# Side-chain changes in a minibinder against a gammaproteobacterial SRPBCC family protein

The target was an SRPBCC family protein from Gammaproteobacteria.

Target sequence: MSVVMQNQIQIAVARARVFAYVTQPWLWHEWHPNSQSAQAEVERLQVGDEFDEVIAVQPLAPLPPRLIRQTHYVVEESVPDELWQVRGDTGDGWLVIRYELDAVPSPDGEQTCFKRTLSFDVSGMTRILLPALKRQMLKTSRQALENLKIKLESV

Starting binder sequence: SELEKEFEEAVKAKIETAKNVIEIAKKYGPKSGEALEKARRLLILSALAIEEDIEEYKKKKAAQ

All structures and outcomes described here were computed predictions, not measurements.

## 1. A13L

The change A13L, in the binder's first helix, was predicted to weaken binding greatly relative to the starting design, which remained the reference, or best design so far. Binder A13 had rested against target R135, whereas the mutant could not be placed reliably on the target. Leucine was probably too bulky for a space that suited a methyl group.

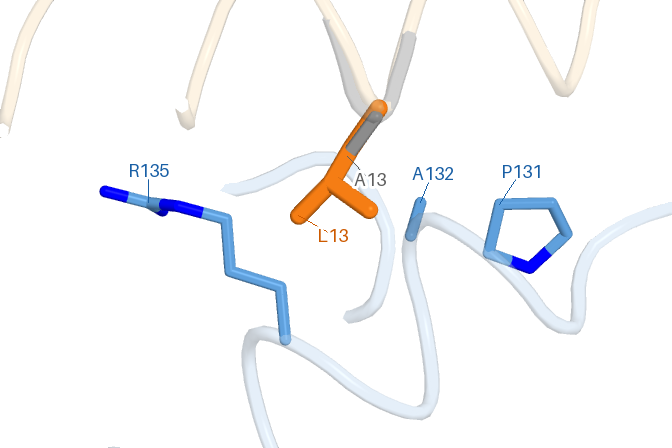
A13L laid onto the reference pose near target P131, A132 and R135, with the old side chain gray, the new one orange and target residues blue. In every panel, a dashed line is a polar contact in that particular model; the text follows the consensus of the predictions, so the two can differ.

## 2. T17E

With T17E in the first helix, the mutant was far less likely to bind, by the model, and was set aside. The threonine had packed against target L129 and hydrogen-bonded to the backbone of target A132. Glutamate gave no dependable complex, perhaps because a longer, charged side chain could not fit this close, largely nonpolar contact.

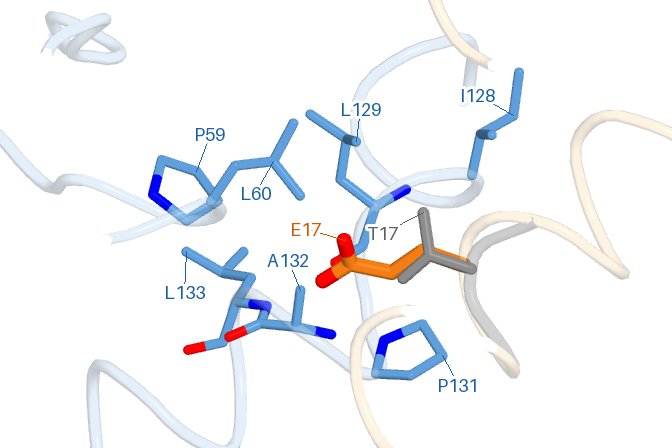
T17E laid onto the reference pose among target L60, I128, L129, P131 and A132.

## 3. I24F

I24F, further along the first helix, was predicted to strengthen binding greatly, and this mutant became the reference. Both side chains lay against target I128, while binder A49 gained a contact with target L60. The broad aromatic ring may have covered the hydrophobic surface more fully, although the contacts alone did not explain the size of the gain.

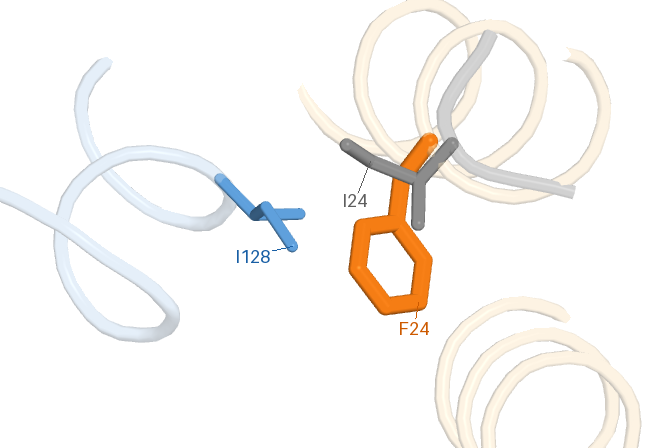
I24F beside target I128.

## 4. V21M

By the model, V21M in the first helix made the design less likely to bind, so valine was retained. Valine and methionine both touched target I128, leaving no lost contact to blame. A compact side chain may simply have fitted better than a long, flexible one.

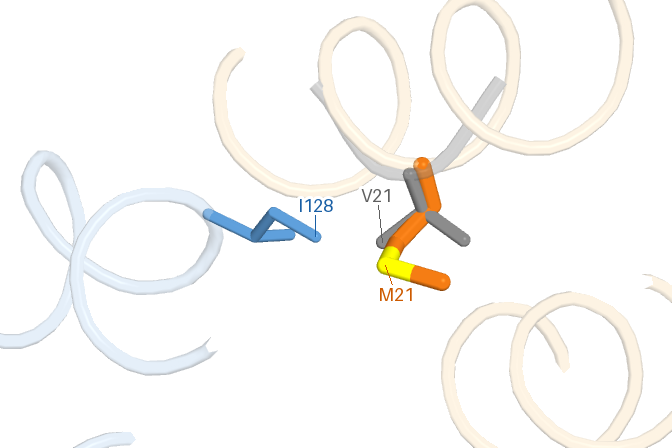
V21M beside target I128.

## 5. K38L

K38L, in the second helix, left predicted binding about the same and was not adopted. Leucine met target M125 as lysine had, suggesting that the hydrocarbon part of lysine already sufficed. Binder A49 lost its contact with target L60 at no evident net cost.

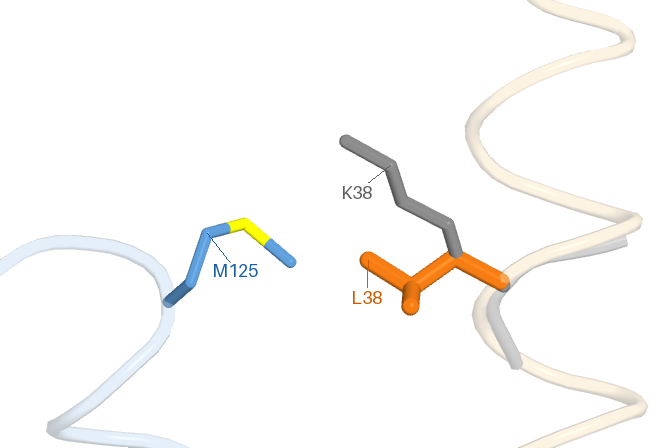
K38L beside target M125.

## 6. V21Y

A severe weakening of binding was predicted for V21Y, and the reference stood. Valine had sat against target I128, but the tyrosine mutant had no convincing bound arrangement. Together with the milder loss for methionine, this suggested a confined space in which the penalty grew with side-chain size.

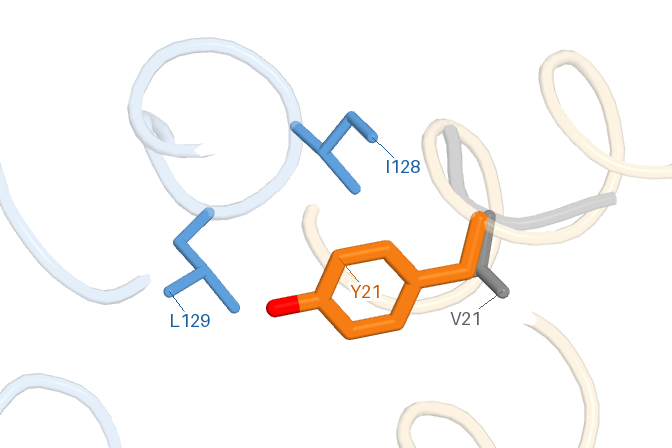
V21Y laid onto the reference pose near target I128 and L129.

## 7. L48M

The second-helix mutant L48M was about as likely to bind as the reference, by the model, and leucine was kept. Methionine preserved the contact with target L63, although binder A10 no longer packed against target R135. Either of these similarly sized hydrophobic residues appeared adequate here.

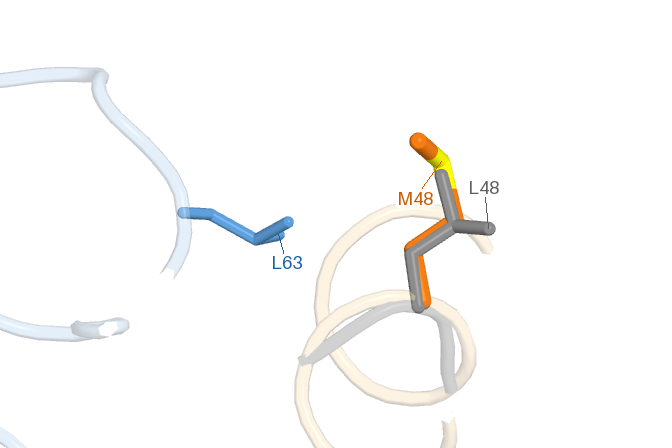
L48M beside target L63.

## 8. E52F

E52F, in the second helix, was predicted to weaken binding and was rejected. Glutamate had leaned on P62 in a target loop, and phenylalanine reached both that residue and target L63. The added contact did not explain the loss; possibly the position was partly exposed to water and better served by a polar group.

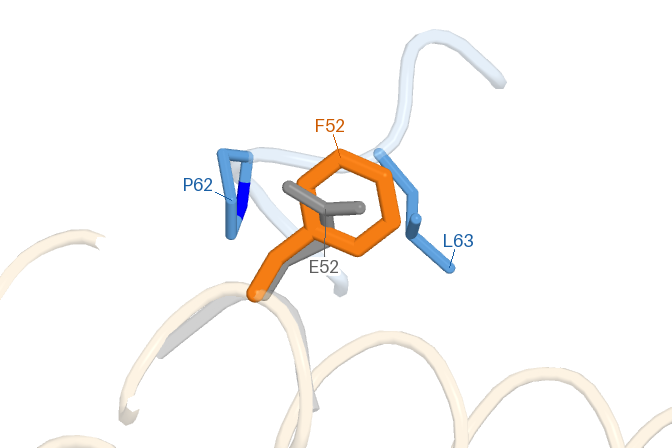
E52F beside target P62 and L63.

## 9. E6V

Near the start of the first helix, E6V lowered the modelled likelihood of binding and was not carried forward. Glutamate had formed salt bridges with target R135 and K139, as well as a backbone hydrogen bond with R135. Valine only grazed R135, and the loss of charge pairing with this basic target helix was the likely cause.

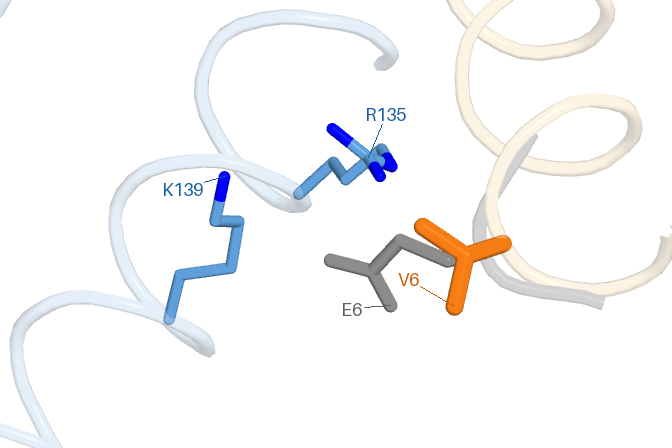
E6V near target R135 and K139.

## 10. A13L

Repeated on the reference carrying I24F, A13L was again predicted to weaken binding sharply and was discarded. As before, alanine had packed against target R135, and leucine yielded no trustworthy complex. Binder F24 evidently could not offset the presumed crowding.

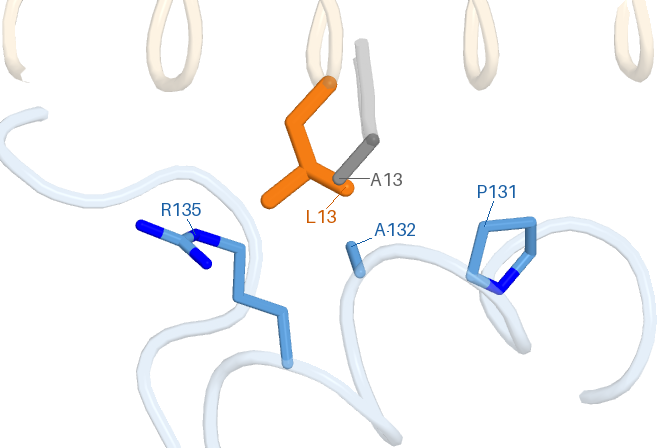
A13L near target P131, A132 and R135.

## 11. S46I

S46I, in the second helix, made the design more likely to bind, by the model, and joined I24F in the reference. Serine had scarcely reached target L60, whereas isoleucine packed against it. Replacing a small polar group with a larger aliphatic one plausibly helped shield this loop leucine from water.

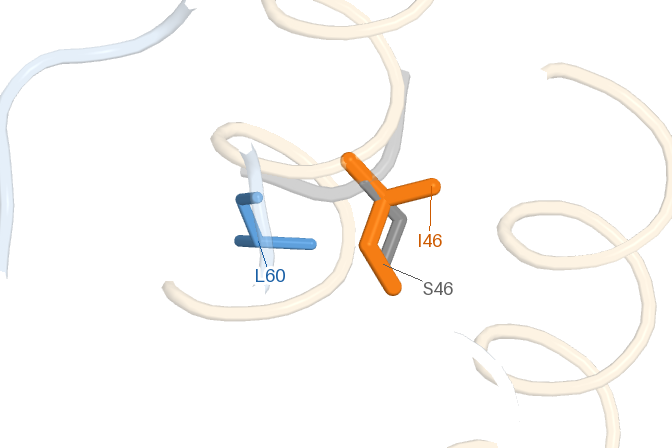
S46I beside target L60.

## 12. K14M

Binding was predicted to weaken greatly with K14M in the first helix, so lysine stayed. Its side chain could donate a hydrogen bond, and it had made one to the backbone of target A61 despite lying near the like charge of target R135. Methionine exchanged that bond for packing against target L60, A132 and R135.

The effects also spread. Binder E6 lost its salt bridges to target R135 and K139 while gaining one to R142, and binder I46 lost its packing on target L60. New contacts from binder T17 to target A132 and from binder L45 to target L60 did not compensate. The lysine may therefore have helped to position the whole binder.

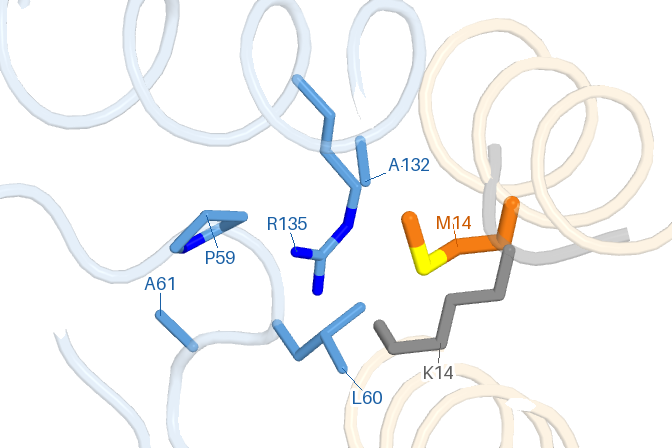
K14M among target P59, L60, A61, A132 and R135.

## 13. L45F

The second-helix mutant L45F was less likely to bind, by the model, and did not replace the reference. Leucine had packed against target L63, but phenylalanine only brushed target L60 and L63. The flat, rigid ring seemed to match the loop less well despite its greater size.

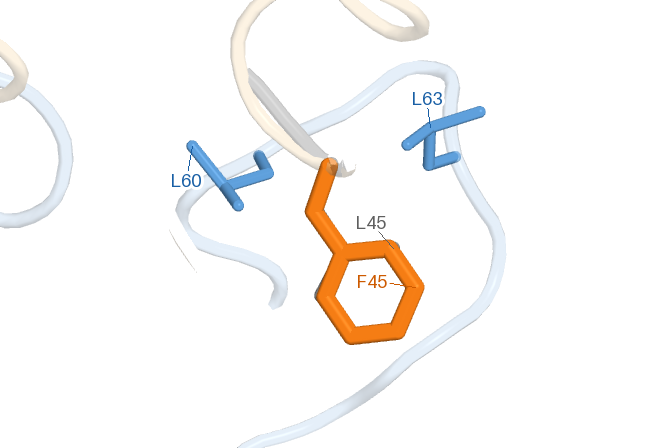
L45F near target L60 and L63.

## 14. F24N

Weaker binding was predicted for F24N, and phenylalanine was retained. In the current reference the ring spanned target M125 and I128, whereas asparagine contacted only I128. As with the earlier comparison against isoleucine, this pointed to a preference for a large hydrophobic surface at this position.

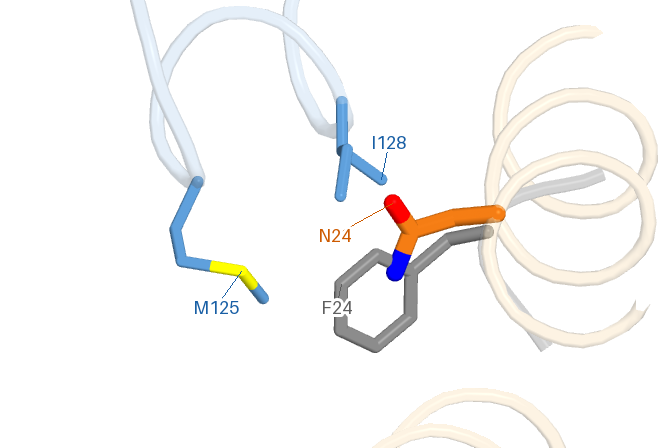
F24N beside target M125 and I128.

## 15. K14H

K14H was predicted to weaken binding, leaving the reference unchanged. Histidine lacked the hydrogen bond to the backbone of target A61 and made only glancing contact with target L60, A132 and R135. Binder E6 again lost its salt bridges to target R135 and K139, binder L45 moved from target L63 to P65, and binder T17 gained packing on target A132. Both replacements thus supported a positioning role for lysine's long side chain and terminal amine.

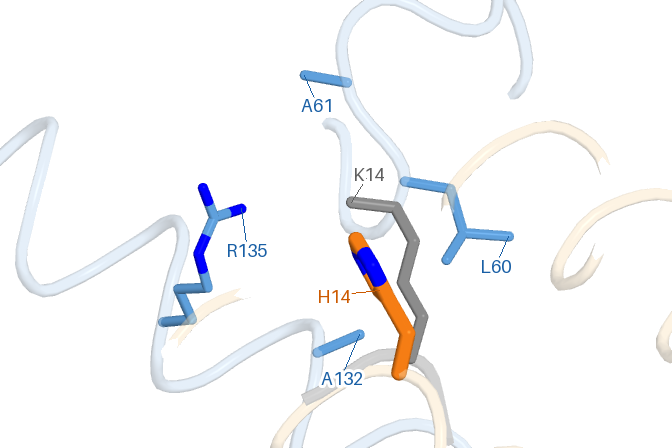
K14H among target L60, A61, A132 and R135.

## 16. A10D

In the first helix, A10D was predicted to strengthen binding and was added to the reference. Alanine had made only marginal contact with target R135, while aspartate formed salt bridges with both R135 and target K139. Binder E6 gave up its own bridge to K139, and binder T17 gained packing on target A132. Another carboxylate, one helical turn from E6, probably complemented the basic patch more completely.

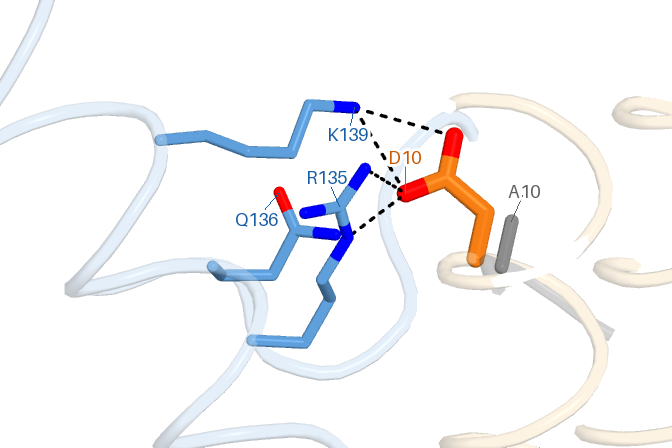
A10D near target R135, Q136 and K139.

## 17. A63K

A63K, at the end of the binder's second helix, made no appreciable difference to predicted binding and was not kept. Neither alanine nor lysine held a persistent contact with the target, consistent with a position outside the interface.

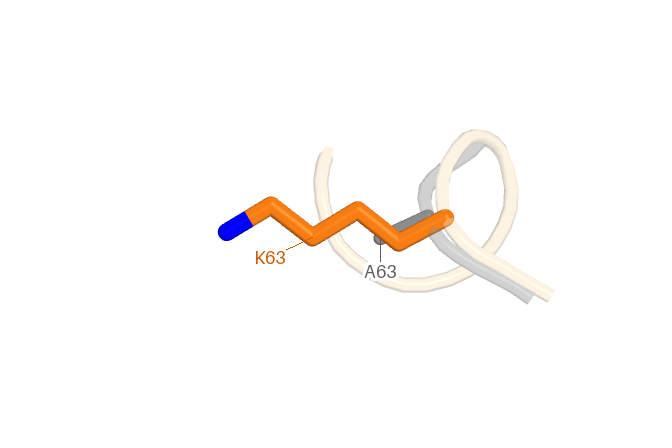
A63K, with no target residue close enough to be drawn.

## The final design and what the predictions favored

The best design overall carried A10D, I24F and S46I. By the model, it was far more likely to bind than the starting design, and its interface was predicted with confidence.

Final binder sequence: SELEKEFEEDVKAKIETAKNVIEFAKKYGPKSGEALEKARRLLILIALAIEEDIEEYKKKKAAQ

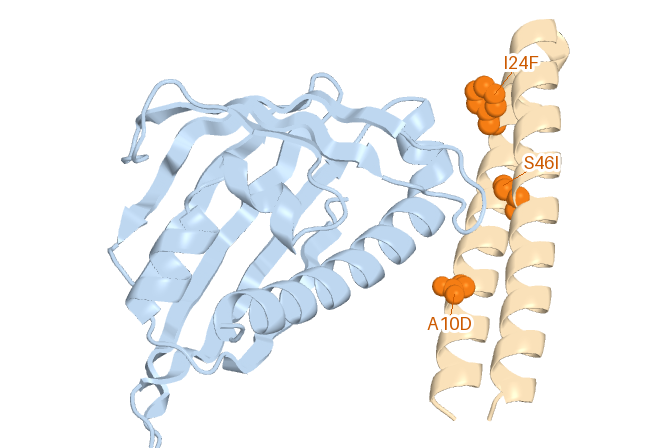
The final complex, with the target pale blue, the binder pale orange and the side chains introduced by A10D, I24F and S46I as orange spheres.

Along the binder's first helix, the predictions favored acidic residues at positions 6 and 10, facing target R135, K139 and R142, and an aromatic ring at 24, covering target M125 and I128. Between these, they favored compact side chains at binder A13, T17 and V21. Binder K14, T17 and N20 hydrogen-bonded to the target backbone, although N20 was never varied.

On the second helix, the predictions favored aliphatic side chains at positions 45, 46 and 48 against target L60 and L63, with methionine tolerated at 48. They argued against added bulk at binder positions 13 and 21, glutamate at 17, asparagine at 24, phenylalanine at 45 or 52, and loss of the charged side chains at 6 and 14. Extra hydrophobic contact alone did not ensure stronger predicted binding.